Side-chain changes in a minibinder against PhoU

The target is the phosphate-specific transport system accessory protein PhoU from Acidobacteriota, possibly a single domain of it. The binder is an 82-residue minibinder.

Target sequence: MERRFEQDLESLAERVQHLGGLVERAIGRSIRALVERDEAAARAVIEGDAEIDAVELEIDQLAMQILARYQLAGRDLRFVTTAMKITPDLERIADHAVNVSERALEMLQEPPLKAVVDLKVMARRAQEMVRAALDAFVRRDAEAARAVIQMDDEVDAMTVNLFRSLLSYMLEDPKTITRSIRLTFTGKYFERIADQAVNIAELIVYMVEGRVIKHAQASPPAG

Starting binder: SPPLRPGRTPEAQARMQKEFLGDFFDMLREFSKEYPPEFSRKVSALIDEYKRKLAKAETVADVERLKEEFAEGFARIIYEFQ

In silico complex, binder last:
Amino acid sequence: MERRFEQDLESLAERVQHLGGLVERAIGRSIRALVERDEAAARAVIEGDAEIDAVELEIDQLAMQILARYQLAGRDLRFVTTAMKITPDLERIADHAVNVSERALEMLQEPPLKAVVDLKVMARRAQEMVRAALDAFVRRDAEAARAVIQMDDEVDAMTVNLFRSLLSYMLEDPKTITRSIRLTFTGKYFERIADQAVNIAELIVYMVEGRVIKHAQASPPAG
Amino acid sequence: SPPLRPGRTPEAQARMQKEFLGDFFDMLREFSKEYPPEFSRKVSALIDEYKRKLAKAETVADVERLKEEFAEGFARIIYEFQ
Repeated sequence: MERRFEQDLESLAERVQHLGGLVERAIGRSIRALVERDEAAARAVIEGDAEIDAVELEIDQLAMQILARYQLAGRDLRFVTTAMKITPDLERIADHAVNVSERALEMLQEPPLKAVVDLKVMARRAQEMVRAALDAFVRRDAEAARAVIQMDDEVDAMTVNLFRSLLSYMLEDPKTITRSIRLTFTGKYFERIADQAVNIAELIVYMVEGRVIKHAQASPPAG
Repeated sequence: SPPLRPGRTPEAQARMQKEFLGDFFDMLREFSKEYPPEFSRKVSALIDEYKRKLAKAETVADVERLKEEFAEGFARIIYEFQ
């Protein structure tokens, strides 16, 4: 009984990590498609949605089986329910990677822009945040999850710097305006991926600590 | 039962794209305040026009059309600012 229960929880964690790996790969392929003008990478992201959907269904089914099979309470209940709550955020991250890949395909019809290199740094940071959030989930590590939340400020700053850089390109060379505007939309997609990683990290803090911290009502304890 | 993913319906996709473009407009308006008032006012006026049009958009195709029209209007503001 206890060994089977622990094996079922480990299987659930492994499936969530697997889904995270698929989503991380989609992010990496989407920026490669854009930066390296890799049509095959873009199409792989767009076509890979079915596998992500299938793994999401597996996670939901496994979580429901665990809930039906065992009397869960406290930390273990929160772990299983958090696994189910993470999947919609991972799905939205995958959707953003598809959107980036679709923009990469459109941009193949136009001359390349060097400004796309600035997006590579944003994409890698967003990918790191997703990986770190899922590692924190498996390890049940609230401090690691808090570190992910702190990384959002860097992505916000990168977004502003991208806008500033792209506008400078547009002012210096009007031929780049349409392509530069499309890159600002693309940068916003990576900012949205980072936002979803923060949402996942917030779920993990709740999973570990067992309480909702309400913004306006919470006062830090004295001490 | 067969899952219909709520985020995959045409209506949900349109709503997501409208929210995305609205957020982009808000960011661009704030960013434009770092530039001379003539530029900032023209960008803000364009954003106001397109936010009104966006409120009426019903499909992903509507939103994509508005993105392209906005880009053309923004390009004209840049040409005039030079």

The site lies on the target's helices. An acidic patch, including target Asp49, Asp53, Glu91 and Asp95, faces the binder's N-terminal loop, while a largely nonpolar stretch from target Phe163 to Tyr189 meets mainly binder helices 1 and 3. Every structure and every effect on binding described here comes from computation, not experiment. Each variant is compared with its parent, the best design so far.

Variant 1. What p.Glu34Arg does, basically, is cut predicted binding sharply. In the parent, Glu34 of helix 1 forms a salt bridge with target Arg164. The variant cannot be placed reliably, but replacing an attractive pair with two positive charges is a likely cause. The parent stays.

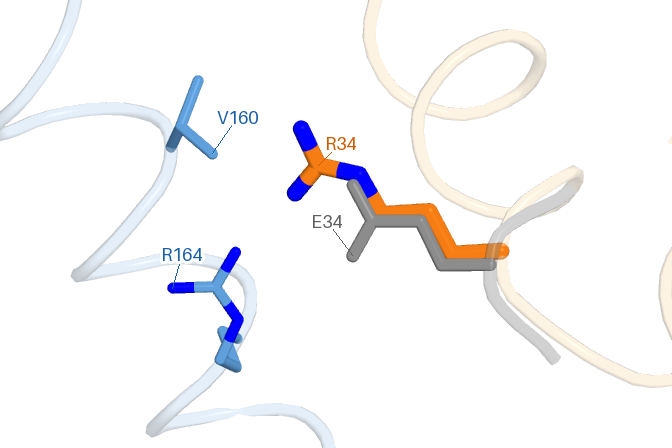
p.Glu34Arg near target Val160 and Arg164, with the old side chain gray, the new one orange and target residues blue. Each close-up shows one of several predicted models, with close polar atoms joined by dashes; the text goes by what most predictions agree on, which may be fewer bonds.

Variant 2. After p.Phe74Ile, predicted affinity roughly holds. Phe74 of helix 3 rests against target Met170 and Ile181, whereas the smaller isoleucine makes no consistent contact. The contacts do not explain why this costs so little. The change is not kept.

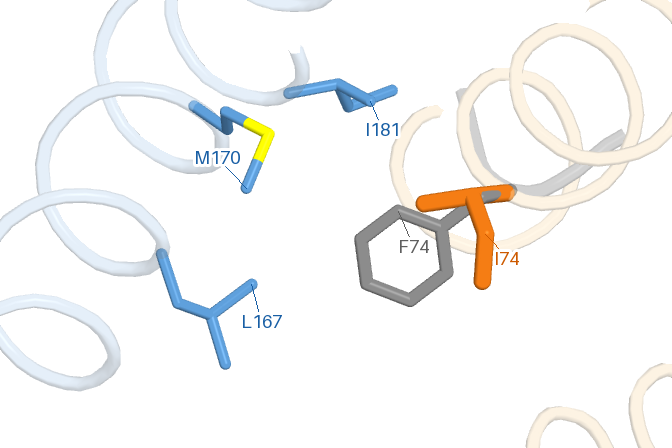
p.Phe74Ile with target Leu167, Met170 and Ile181.

Variant 3. For p.Phe31Leu, the direction of predicted binding is upward. Leucine at this helix 1 position keeps the ring's neighbors, target Phe163, Arg164 and Leu167. The binder shifts, however, and its Arg5 takes over salt bridges to target Asp49 and Asp95 from its Arg8. The gain may come from this repositioning more than from leucine itself. This variant becomes the parent.

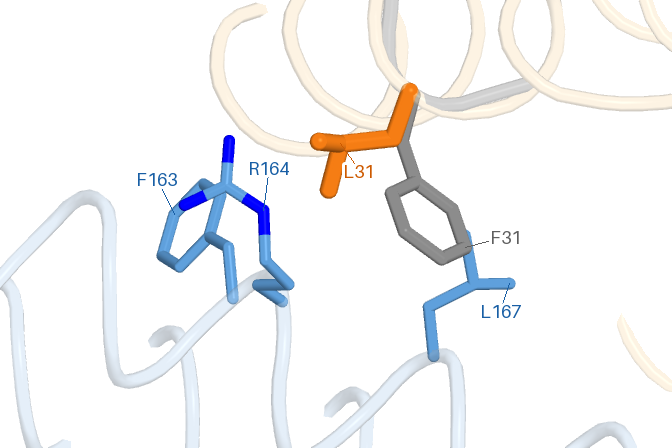
p.Phe31Leu with target Phe163, Arg164 and Leu167, the old binder overlaid on the new pose.

Variant 4. What p.Arg5Trp and p.Gln82Phe do together is greatly reduce predicted binding. Loop residue Arg5 pairs with target Asp49, Asp53, Glu56 and Asp95, and terminal Gln82 hydrogen-bonds to the backbone of target Leu171. Neither aromatic replacement offers the same polar chemistry, but no dependable pose emerges and the blame cannot be divided. Both are dropped.

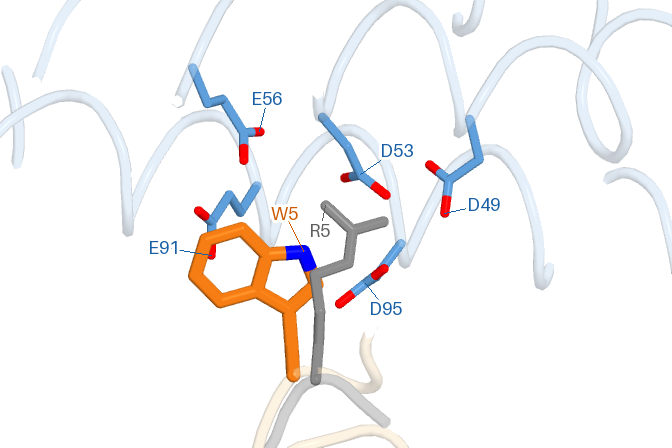
p.Arg5Trp with target Asp49, Asp53, Glu56, Glu91 and Asp95, the variant overlaid on the parent's pose.

Variant 5. As a result of p.Gln17Ala, predicted affinity decreases. Gln17 of helix 1 touches target Phe185 and hydrogen-bonds to target Tyr189; alanine seems too short to do either. The binder also moves, and its Arg5 loses salt bridges as its Arg8 gains others, so the cause may not be purely local. The parent stays.

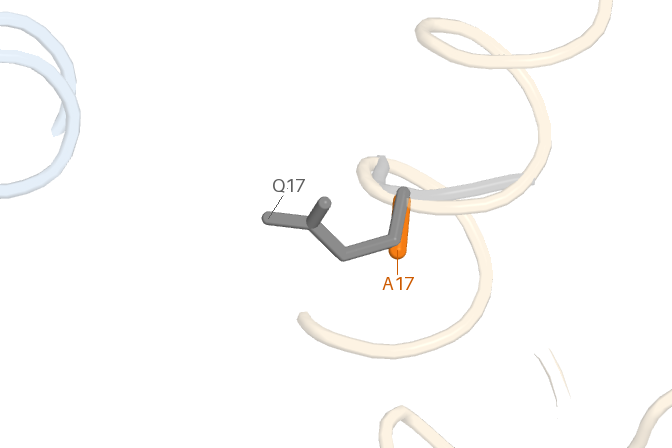
p.Gln17Ala, the old binder overlaid on the new pose, with no target residue near enough to draw.

Variant 6. With p.Leu28Lys and p.Leu31Arg, predicted binding heads steeply downward. Both helix 1 leucines contact target Leu167 in the parent. In the shifted complex, Lys28 only grazes target Met170 and Thr184, and Arg31 sits near the like-charged target Arg164. Lost nonpolar packing and repulsion probably both contribute. Neither change is kept.

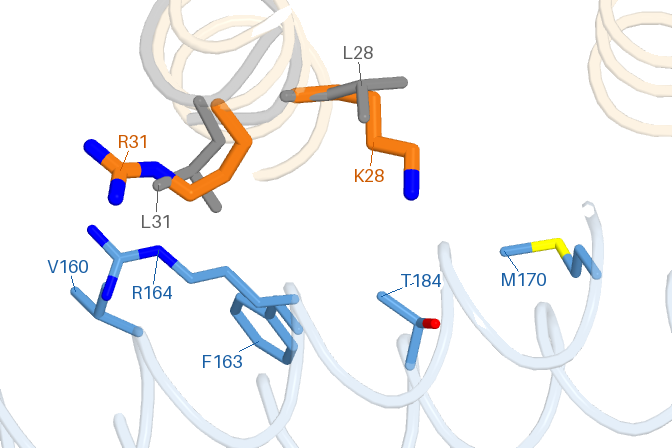
p.Leu31Arg and p.Leu28Lys with target Val160, Phe163, Arg164, Met170 and Thr184, the old binder overlaid on the new pose.

Variant 7. The effect of p.Leu28Lys with p.Phe39Ile is to weaken predicted binding severely. Leu28 meets target Leu167 in the parent, and Phe39 of helix 2 meets target Leu171; the variant's placement is uncertain. Lysine at 28 is a suspect, being shared with variant 6, but neither variant isolates it. The parent stays.

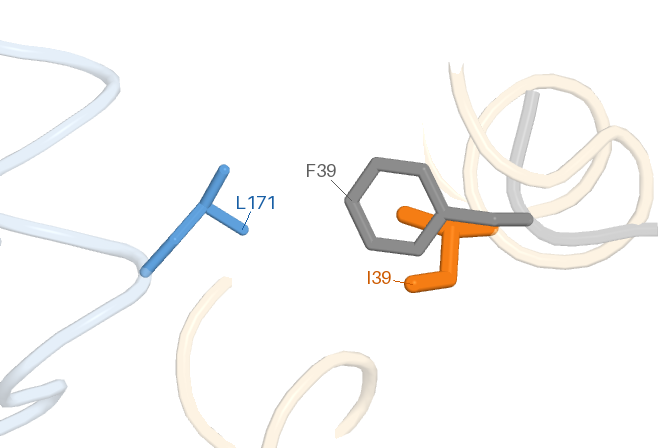
p.Phe39Ile with target Leu171, the variant overlaid on the parent's pose.

Variant 8. Following p.Leu28Ile, predicted affinity falls. The side chain trades target Leu167 for Phe163, the pose moves, and binder Met16 leaves target Tyr189. Isoleucine is just as nonpolar but branches closer to the backbone, which suggests that shape matters here too. The change is discarded.

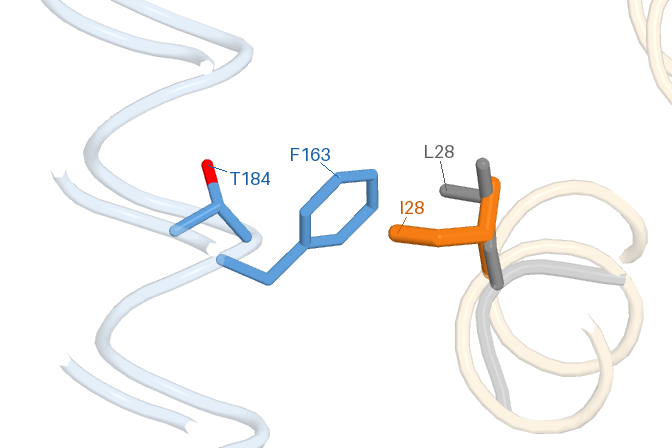
p.Leu28Ile with target Phe163 and Thr184, the old binder overlaid on the new pose.

Variant 9. For p.Leu21Tyr, the predicted direction of binding is downward. Tyrosine keeps this helix 1 position's contact with target Phe185 and adds a hydrogen bond to target Tyr189. Yet the binder shifts, and its Arg5 loses bridges to target Asp49, Asp53 and Asp95, only partly replaced by its Arg8. Accommodating the ring may cost more than the new bond returns. The parent stays.

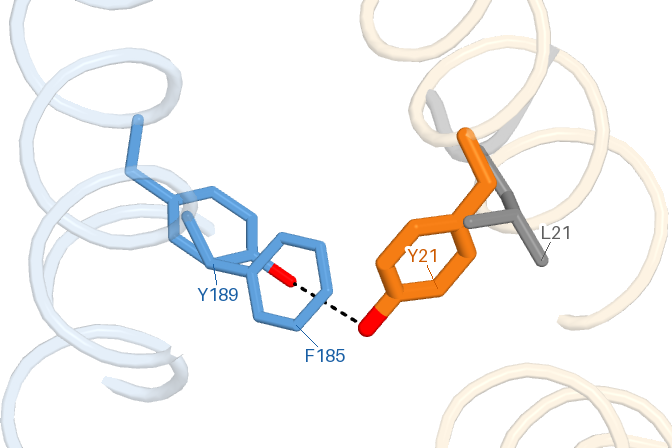
p.Leu21Tyr with target Phe185 and Tyr189, the old binder overlaid on the new pose.

Variant 10. What p.Phe20Ser and p.Phe74Ala do, jointly, is lower predicted binding by a large margin. Phe20 of helix 1 spans target Phe185, Lys188, Tyr189 and Arg192, while serine reaches only Phe185. Phe74 covers target Leu167, Met170 and Ile177, while alanine just brushes Ile177. With two rings removed at once, this variant alone cannot say which matters. It is set aside.

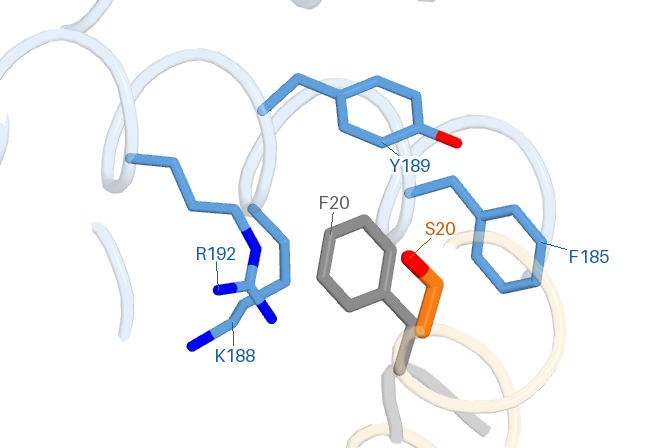
p.Phe20Ser with target Phe185, Lys188, Tyr189 and Arg192.

Variant 11. As a result of p.Phe74Ile, now on the Leu31 parent, predicted affinity decreases. Isoleucine retains target Ile177 but gives up Leu167 and Met170, and binder Lys67 and Ala71 also lose contacts. The same change is about neutral in variant 2, so the ring's value apparently depends on the pose and its neighbors. Phe74 stays.

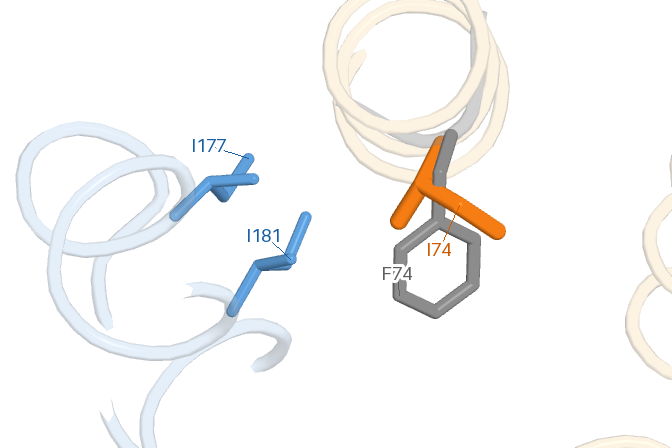
p.Phe74Ile with target Ile177 and Ile181, the old binder overlaid on the new pose.

Variant 12. With p.Leu21Glu and p.Ile78Leu, predicted binding moves far downward. Glu21 still lies against target Phe185, while Leu78 in helix 3 keeps target Leu171 and Ile177 and exchanges Pro174 for Met170. A carboxylate against a nonpolar ring is a plausible liability, though the changes are not separated. Both are dropped.

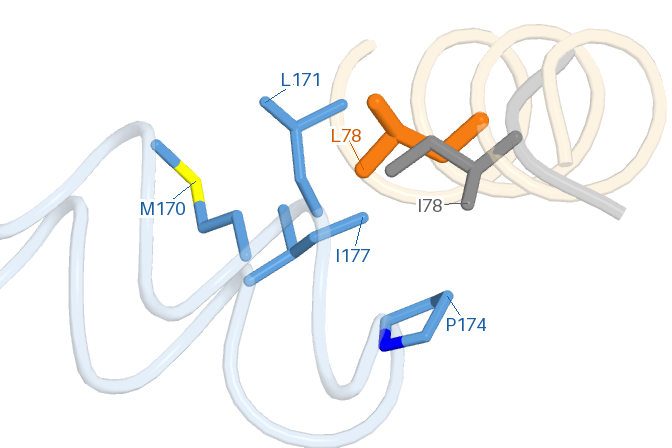
p.Ile78Leu with target Met170, Leu171, Pro174 and Ile177.

Variant 13. Together, p.Leu28Arg and p.Glu68Ala strongly reduce predicted binding. They replace the leucine touching target Leu167 with a charge and remove the helix 3 side chain that hydrogen-bonds to target Thr178. Either could matter, and the modelled complex is too uncertain to show new contacts. The parent stays.

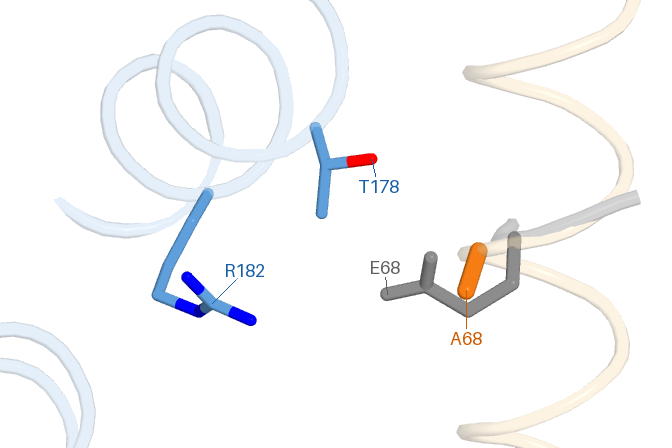
p.Glu68Ala with target Thr178 and Arg182, the variant overlaid on the parent's pose.

Variant 14. As a result of p.Phe20Ser alone, predicted affinity increases. Serine keeps only target Phe185 among the ring's neighbors, but binder Asp23 gains a salt bridge to target Arg192. A small polar residue may suit this charged edge by leaving room for such pairing. The result also points to p.Phe74Ala, alone or in combination, as the problem in variant 10. This variant becomes the parent.

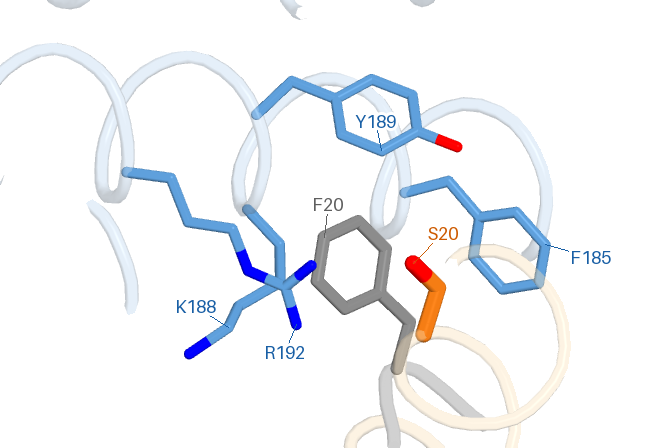
p.Phe20Ser with target Phe185, Lys188, Tyr189 and Arg192.

Variant 15. For p.Leu31Phe with p.Lys67Ile, predicted binding goes up. The restored ring adds target Val160 to Phe163, Arg164 and Leu167. In helix 3, Ile67 keeps the lysine's contacts with target Ile181 and Phe185 without bringing a positive charge near target Arg182. That relief is a plausible benefit, especially as variant 3 favors leucine at 31, but neither change is isolated. Both are carried forward.

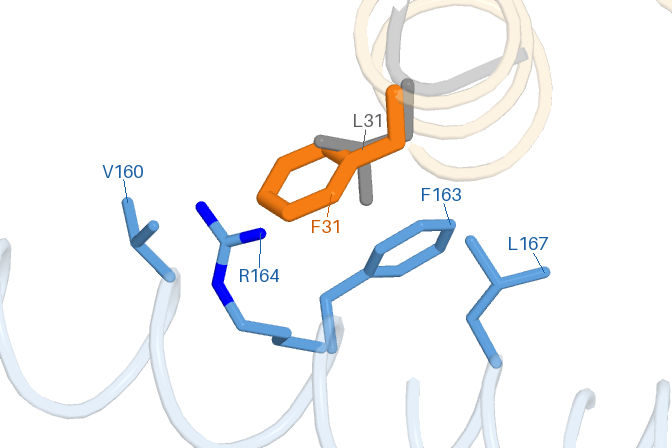
p.Leu31Phe with target Val160, Phe163, Arg164 and Leu167.

Variant 16. What p.Phe31Leu and p.Ile78Asp do is cut predicted binding heavily. Leu31 retains only target Phe163. Position 78 leaves target Leu171 and Pro174, its aspartate pairing with target Arg164 instead. Since leucine serves well at 31 in earlier parents, the loss of nonpolar contact at 78 is the likelier cause. The parent stays.

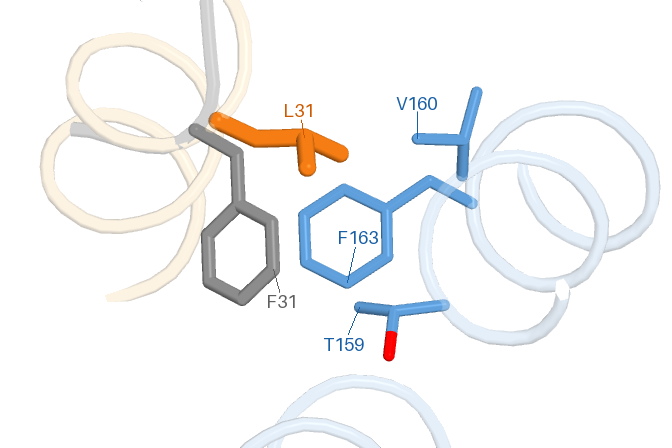
p.Phe31Leu with target Thr159, Val160 and Phe163, the old binder overlaid on the new pose.

Variant 17. After p.Met27Arg, predicted affinity is about unchanged. Met27 of helix 1 touches target Val160 and Phe163, and arginine keeps only Phe163. Its long aliphatic stem may stand in for methionine. The change is not kept.

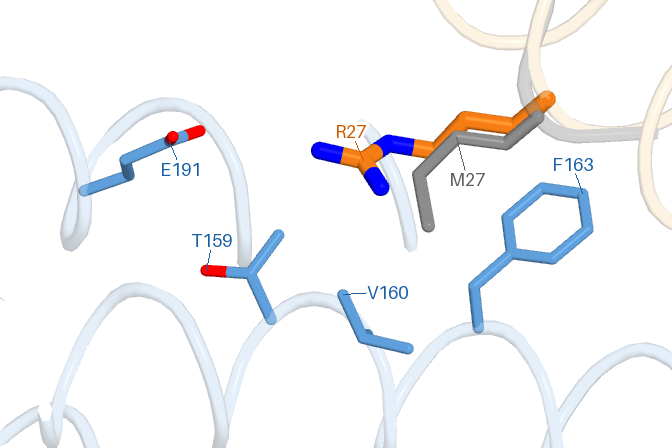
p.Met27Arg with target Thr159, Val160, Phe163 and Glu191.

The best design overall is variant 15, with a confidently modelled interface and far better predicted binding than the start. Because position 31 returns to phenylalanine, its net changes are p.Phe20Ser and p.Lys67Ile.

Final binder: SPPLRPGRTPEAQARMQKESLGDFFDMLREFSKEYPPEFSRKVSALIDEYKRKLAKAETVADVERLIEEFAEGFARIIYEFQ

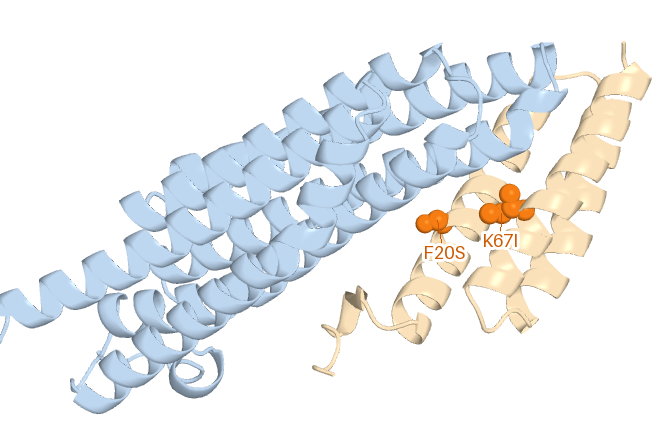
The final complex, with the target pale blue, the binder pale orange and side chains that differ from the start as orange spheres.

Against this target, the predictions favor a nonpolar center with matched charges around it. Binder Phe24, Leu28, Phe or Leu at 31, Phe74 and Ile78 cover the target surface formed by Phe163, Leu167, Met170, Leu171, Ile177 and Ile181. Near target Phe185, the preferred binder residues are leucine at 21, a small serine at 20 and, on paired evidence only, isoleucine at 67. Around this center, the models favor keeping binder Glu34 opposite target Arg164, Arg5 on the acidic patch and Gln17 in place, while position 27 tolerates methionine or arginine.

The predictions argue against a positive charge facing target Arg164, reshaping binder Leu28 and shrinking binder Phe74. Charges at binder positions 21, 28, 31 and 78 also look unfavorable, although each appears only alongside a second change.